A minibinder for an Xre family transcriptional regulator from Bacteroidota

A phenylalanine, presenting its aromatic ring from a helix, is the landmark of this largely helical site on an Xre family transcriptional regulator from Bacteroidota. Every structure and outcome here is computed, and none has been tested experimentally.

Target sequence: MKKITTVNELISQKYGAPNTKERANFSTASLLMHFNEEMNEIPAENISARQDKAMEIFGLIKEIREQAGLTQENIAEKTGLKASYISRVENKKADIQFSSLLKILAGLNIDIQFSFRETETT

Starting binder, with 93 residues and four helices: SEEELIEQGKEYEEELLPIIREALEEIYEEYKDDEEELVEAVRILFGGIEEDDAKLIVIVFIAYRNGKLDSKFFFNVLQYFLRRVLNKMLKKR

Structure prediction before any mutation:
């Protein structure tokens, strides 16, 4: 595999290496922005909403499904998953396995590039 | 001032998101024929995130590339993972 430039390295390329003046400005501004969003931009409800950000991925599944005009039952039929399971995933009440996520997204008619390899074993 | 620094932080984030999208585009063009390498490259891009998170990013990016996902939702996903990288980086200080 070729060397992958990480997000941290992209930050260094654009804003300077750690412990430089340029990087200090980036780090200070980013820290204050993150702190401000956590504590003060939207009052006490923001603190609760930020704790729920780790669950935004499940809400993303619901939004993609609704944008495609599909019901939870439509996805259940396409995937072999139960509609109740899809509902619990969308409502943040179940852990999701990656294989189940892939099945849900395939049921939403999203072309997944690596499905071209046609590996049918799970 | 503190207010100016907070606004700079938001501007930095807005500048980084398209850079990360371009990095995802380059990774996709290099590794699109090998699922395992594509996922591993995205894992590395975000500083060693979990494999399932990298697979999610790959799927969302491909949907975005193919016009099947609204750009707002795509960039919200990128913002989420960028903020996780920034939190790890800043907490070490």
């Amino acid at each position: 595999m070729k060397k992958i430039t990480t997000v941290n390295e992209l930050i260094s390329q654009k804003y300077g290496a750690p412990n430089t003046k340029e990087r200090a400005n980036f780090s200070t501004a980013s820290l204050l922005m993150h702190f401000n969003e956590e504590m003060n931009e939207i009052p006490a409800e923001n603190i609760s909403a930020r704790q729920d950000k780790a669950m935004e991925i499940f809400g993303l599944i619901k939004e993609i499904r609704e944008q495609a005009g599909l019901t939870q039952e439509n996805i259940a039929e396409k995937t072999g998953l139960k509609a109740s399971y899809i509902s619990r995933v969308e409502n943040k009440k179940a852990d999701i396995q990656f294989s189940s996520l892939l099945k849900i997204l395939a049921g939403l008619n999203i072309d997944i590039q690596f499905s071209f390899r046609e590996t049918e074993t799970t | 001032s503190e207010e100016e620094l907070i606004e700079q932080g938001k501007e930095y984030e807005e500048e980084l998101l398209p850079i990360i999208r371009e990095a995802l585009e380059e990774i996709y063009e290099e590794y699109k024929d090998d699922e395992e390498e594509l996922v591993e490259a995205v894992r590395i891009l975000f500083g060693g995130i979990e494999e399932d998170d990298a697979k999610l990013i790959v799927i969302v990016f491909i949907a975005y590339r193919n016009g099947k996902l609204d750009s707002k939702f795509f960039f919200n996903v990128l913002q989420y993972f960028l903020r996780r990288v920034l939190n790890k980086m800043l907490k070490k200080r």

Each step changes the binder and compares it with the parent sequence, the best design so far. Changes carry forward only where stated.

1. How does the I6V, E35P variant bind the target compared with the parent sequence? Prediction: About as well. In binder helix 1, the smaller Val6 keeps isoleucine's contacts with target Leu32 and Asn36 and adds Met33. In helix 2, Glu35 only grazes target Arg117, whereas Pro35 rests on Phe114. Binder Glu2 also reaches target Leu32, but these additions bring no clear advantage.

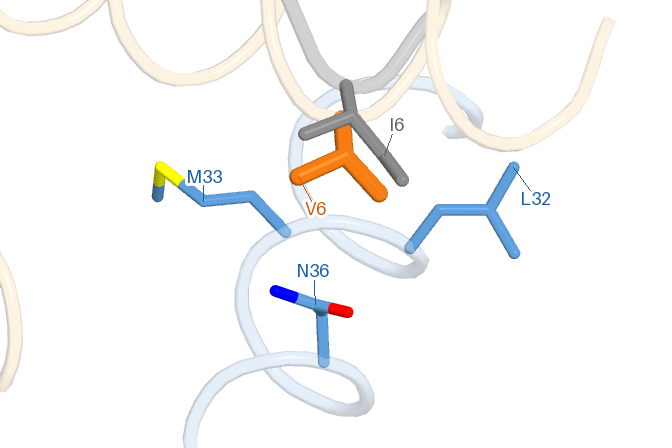
I6V beside target Leu32, Met33 and Asn36, with the old side chain gray, the new one orange and target residues blue. In every panel, a dashed line is a polar contact in that particular model; only those that persist from model to model count as bonds in the text.

2. True or false: I6Q, E40L and R83K together strengthen binding. Prediction: False; binding is essentially unchanged. The pose shifts, and polar Gln6 keeps target Asn36 but loses Leu32. Leu40 in helix 2 touches target Met1, as glutamate does. In helix 4, Arg83 merely brushes target Met33 and Glu37, while Lys83 meets His34 and forms a salt bridge with Glu37. Gains and losses may cancel.

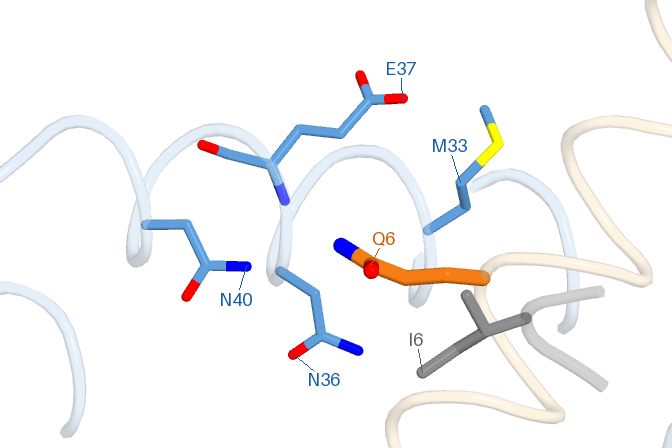
I6Q near target Met33, Asn36 and Glu37, with the old binder laid onto the new pose.

3. How would E30N and E40Q alter the binder's engagement with the target? Prediction: They leave it about the same. The parent's Glu30 in helix 1 and Glu40 lie against target Lys2 and Met1, respectively. Both changes replace an acid with a neutral amide, but the variant's placement is too uncertain to show what becomes of those contacts.

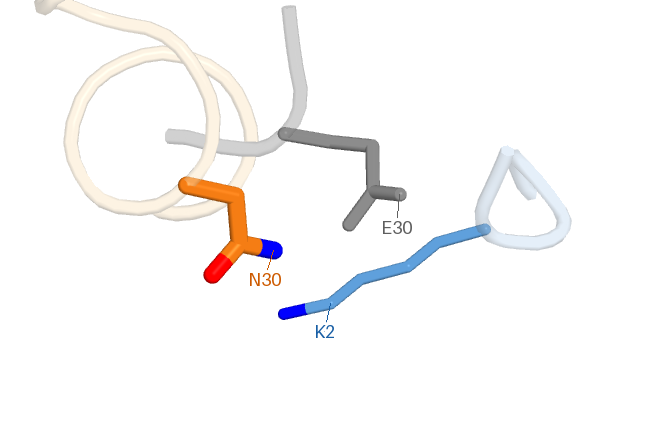
E30N beside target Lys2.

4. What are I19L and F73Y likely to do to binding? Prediction: Likely very little. The parent's Ile19 in helix 1 touches target Leu10 and Lys14, and its Phe73 in helix 4 touches Leu60. Leucine preserves hydrophobic bulk and tyrosine preserves the ring, which may explain the tolerance, although no reliable pose emerges.

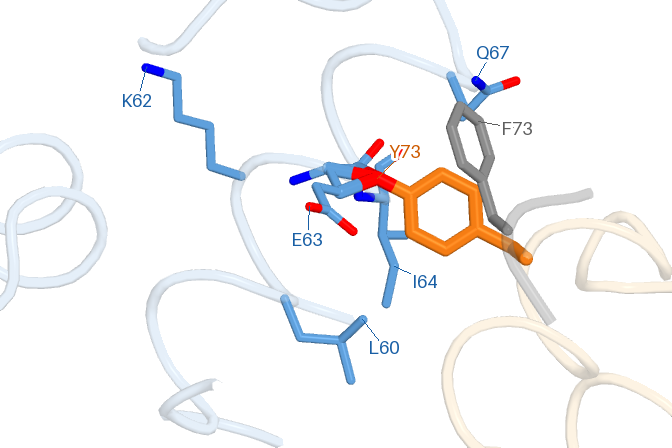
F73Y near target Leu60, Ile64 and Gln67.

5. Do K32H and A63W weaken binding? Prediction: No, binding looks unaffected. Binder loop position 32 has no lasting target contact as either residue. In helix 3, Trp63 reaches target Ile64 and Leu105, where alanine has no steady partner. Binder Ile6 and Met89 also pick up target Met33 and Asn8, respectively. Extra contacts alone need not improve a design.

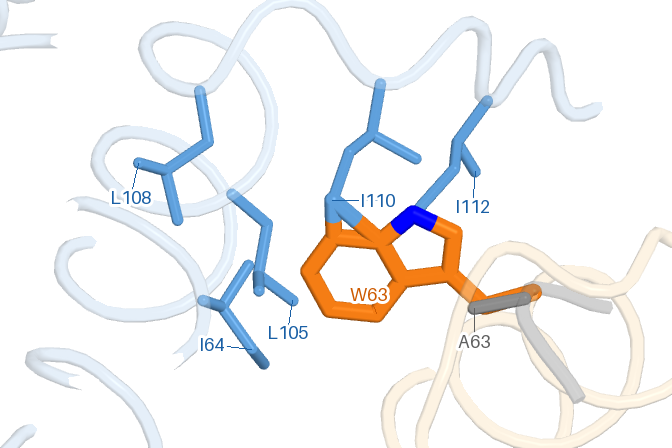
A63W near target Ile64 and Leu105.

6. Suppose E35P and I59S were present. Would this become a poorer binder? Prediction: No, a far better one. Position 35 gives up its faint contact with target Arg117, and position 59 in helix 3 loses Leu105; neither new residue holds the target steadily. The pose shifts, bringing binder Glu2 against target Leu102 and binder Leu5 against Ala106 and Asn109. Removing a hydrophobic contact may discourage a competing arrangement, but the local contacts do not explain the gain, and neither change is tested alone. Both enter the parent sequence.

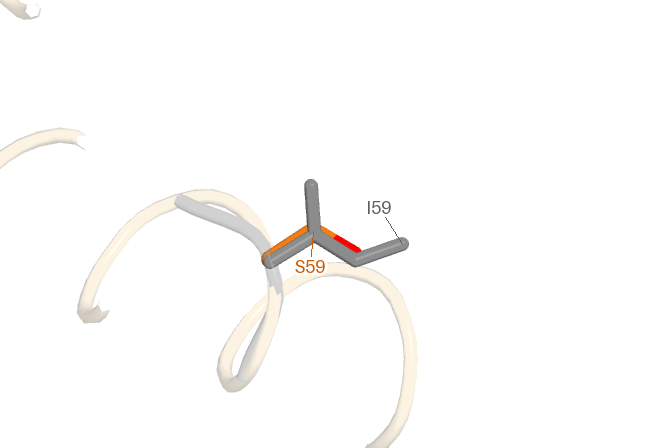
I59S, with the old binder laid onto the new pose and no target residue close enough to draw.

7. How does the L16G, L82M variant bind compared with the parent sequence? Prediction: Far more weakly. The parent's Leu16 in helix 1 nestles against target Ile11, Tyr15 and Phe26, while its Leu82 in helix 4 only skims Val7 and Ile11. The variant has no dependable pose. Glycine probably empties a hydrophobic patch and loosens the helix, though Met82 may contribute.

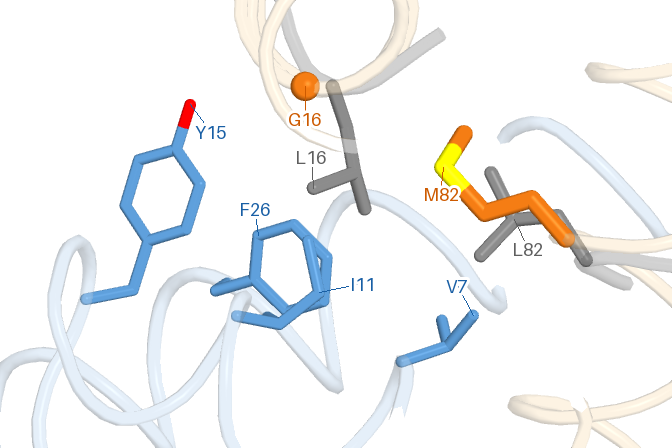
L16G and L82M near target Val7, Ile11, Tyr15 and Phe26.

8. True or false: L45R and R83S strengthen binding. Prediction: False; binding gets much weaker. The parent's Leu45 in helix 2 touches target Thr6 and Val7, with a backbone-to-backbone hydrogen bond to Val7. Its Arg83 now hydrogen-bonds to target His34 and pairs with Glu37. Serine cannot supply that salt bridge, and arginine may sit poorly beside Val7, but without a trustworthy pose both explanations remain tentative.

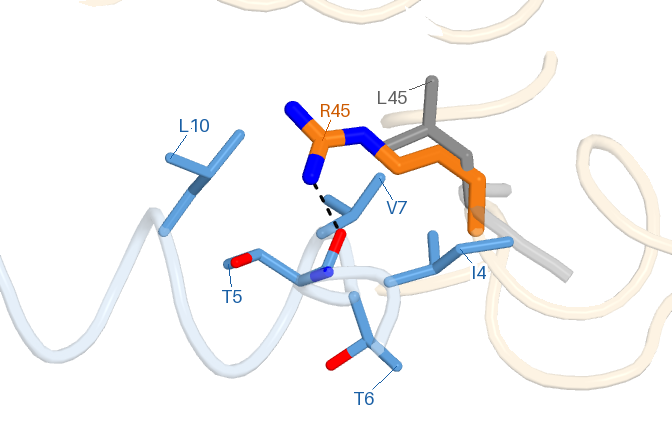
L45R near target Thr5, Thr6 and Val7.

9. How would E15W, E40M and L45S alter engagement with the target? Prediction: They weaken it greatly. The parent's Glu15 in helix 1 touches target Lys14 and hydrogen-bonds to Tyr15, its Glu40 meets Met1, and its Leu45 covers Thr6 and Val7. The variant cannot be placed with confidence. Losing glutamate's hydrogen bond or shrinking position 45 could matter; position 40 has already tolerated other residues.

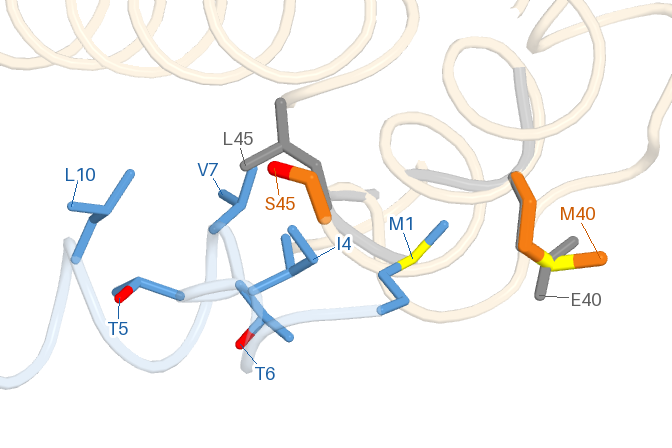
L45S and E40M near target Met1, Thr6 and Val7, with the variant laid onto the earlier pose.

10. What are G9A and I19E likely to do to binding? Prediction: Likely diminish it sharply. The parent's Gly9 in helix 1 just grazes target Ala29, Ser30 and Met33, and its Ile19 lies on Leu10 and Lys14. The variant's pose is unresolved. A charge against target Leu10 could be costly despite the nearby lysine, or alanine could crowd the target helix.

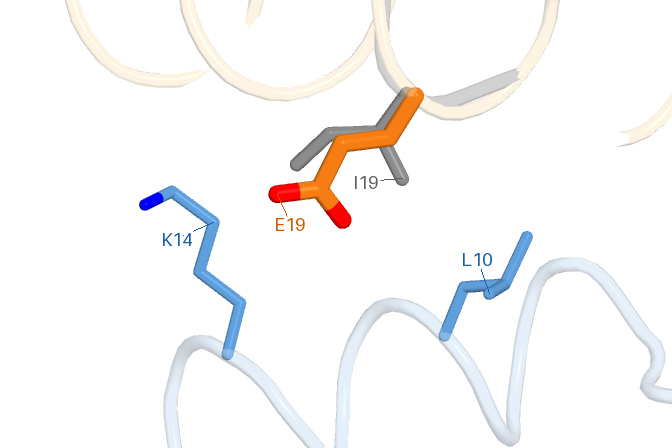
I19E beside target Leu10 and Lys14, with the variant laid onto the earlier pose.

11. Do L16A and E30D weaken binding? Prediction: Yes, severely. Alanine removes most of the side chain that meets target Ile11, Tyr15 and Phe26, while aspartate shortens the acid that now pairs with target Lys2. No convincing pose results. Alanine suits helices, so this result, alongside step 7, suggests that position 16 needs bulk.

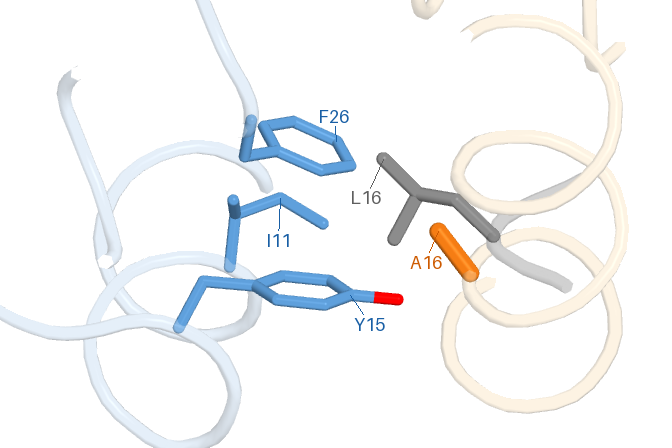
L16A beside target Ile11, Tyr15 and Phe26.

12. Suppose E2Y, E15W and L45V were present. Would this become a poorer binder? Prediction: Yes, a poorer one. Position 2 in helix 1 leaves target Leu102 and Lys103 for Asn36. Trp15 touches target Lys14 and Tyr15 without glutamate's hydrogen bond. Val45 keeps the backbone bond to target Val7 but loses leucine's packing. Binder Leu5 also releases target Ala106 and Asn109, and binder Lys91 releases Leu60, so the cost may be spread widely.

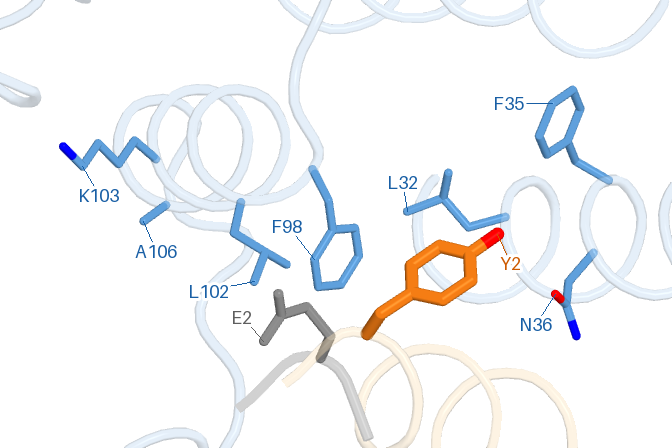
E2Y near target Asn36, Leu102 and Lys103.

13. How does the I27W, L45H variant bind compared with the parent sequence? Prediction: Much as the parent does. Trp27 in helix 1 rests on target Ile4, as isoleucine does. His45 loses target Thr6 but keeps both the packing and the backbone bond at Val7, and adds a hydrogen bond to the Thr5 backbone. Gains and losses elsewhere appear to balance. Position 45 can evidently accommodate a polar residue.

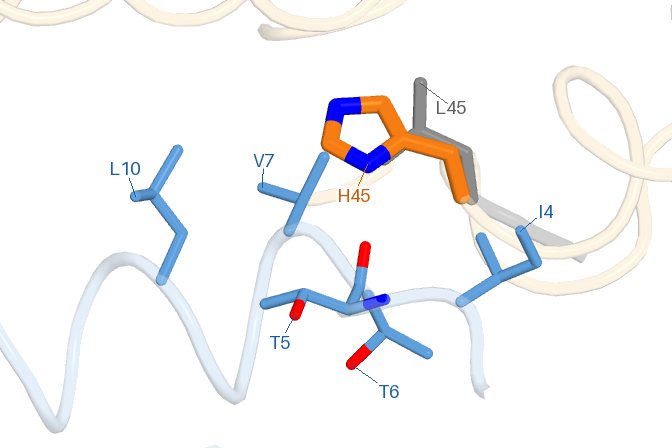
L45H near target Thr5, Thr6 and Val7.

14. True or false: L45Q and N87R strengthen binding. Prediction: True, binding improves. Gln45 gives up leucine's packing but keeps the backbone bond to target Val7. In helix 4, Asn87 hardly reaches target Leu31 and His34, whereas the longer Arg87 lies against Phe35 and Leu60 and forms a salt bridge with Glu38. Binder Leu5 trades target Asn109 for Ala29. The new charge pair is a plausible cause, though it is not isolated. Both changes carry forward.

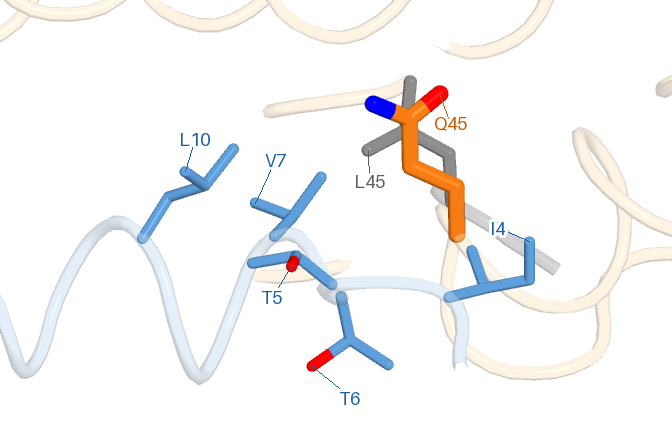
L45Q near target Thr5, Thr6 and Val7.

15. How would E30D, V85I and L86I alter engagement with the target? Prediction: They strengthen it. Asp30 retains the salt bridge to target Lys2 and adds packing against it. In helix 4, the larger Ile85 stays on target Val7, and Ile86 adds Ser30 to leucine's contacts with Phe26 and His34. Binder Arg83 gains target Met33. A snugger fit may be responsible, and all three changes join the parent sequence. The presence of E30D here also points to L16A as the likelier problem in step 11.

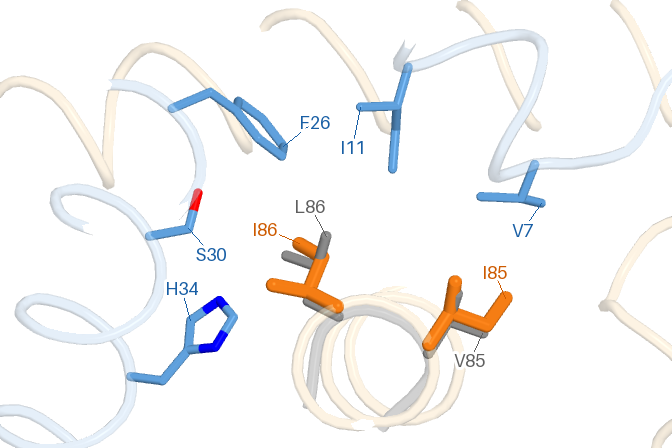
V85I and L86I near target Val7, Phe26, Ser30 and His34.

16. What are Y12D and R87E likely to do to binding? Prediction: Likely diminish it. Asp12 in helix 1 keeps the backbone hydrogen bond to target Tyr15 and touches Tyr15 and Phe26, but lacks tyrosine's ring and loses Ala29. Glu87 meets target Leu60, giving up Phe35 and the Glu38 salt bridge. Binder Arg83 loses its bridge to target Glu37 too. New polar contacts from binder Glu13 and Glu15 apparently cannot compensate.

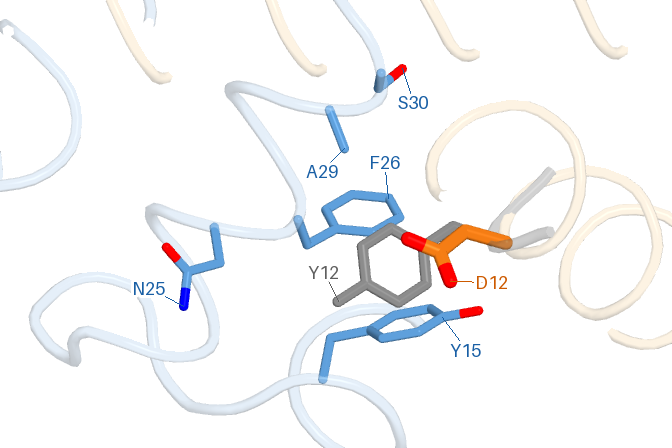
Y12D beside target Tyr15, Phe26 and Ala29.

The best design is the one from step 15, carrying E30D, E35P, L45Q, I59S, V85I, L86I and N87R. It is predicted to bind far better than the starting design, with a confidently modelled interface.

Final binder: SEEELIEQGKEYEEELLPIIREALEEIYEDYKDDPEELVEAVRIQFGGIEEDDAKLIVSVFIAYRNGKLDSKFFFNVLQYFLRRIIRKMLKKR

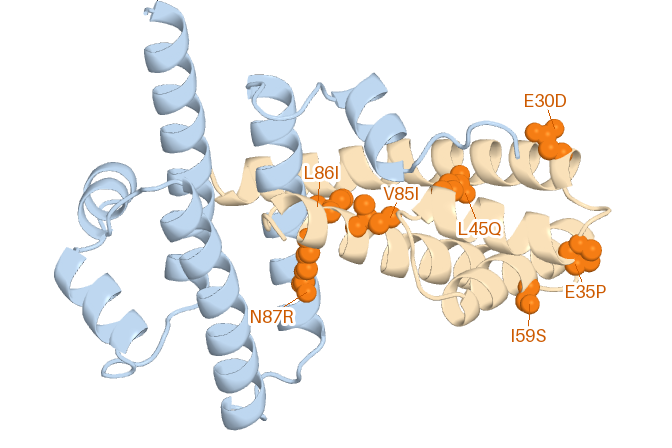
The final complex, with the target pale blue, the binder pale orange and side chains that differ from the start as orange spheres.

The predictions favor hydrophobic coverage of target Val7, Leu10, Ile11, Tyr15 and Phe26, supplied by binder Leu16, Ile19, Ile85, Ile86 and the ring of Tyr12. Around this core, they favor complementary charges: binder Arg83 and Arg87 facing target Glu37 and Glu38, and binder Asp30 facing target Lys2. Binder Glu15 offers a hydrogen bond to target Tyr15, and position 45 bonds through its backbone to target Val7, with leucine, histidine and glutamine all workable there.

Since the changes come in groups, individual preferences remain inferences. The predictions argue against small residues at binder position 16, acids at 12, 19 or 87, tryptophan at 15, and loss of the positive charge at 83. They also favor keeping Pro35 and Ser59 together, although neither holds the target directly.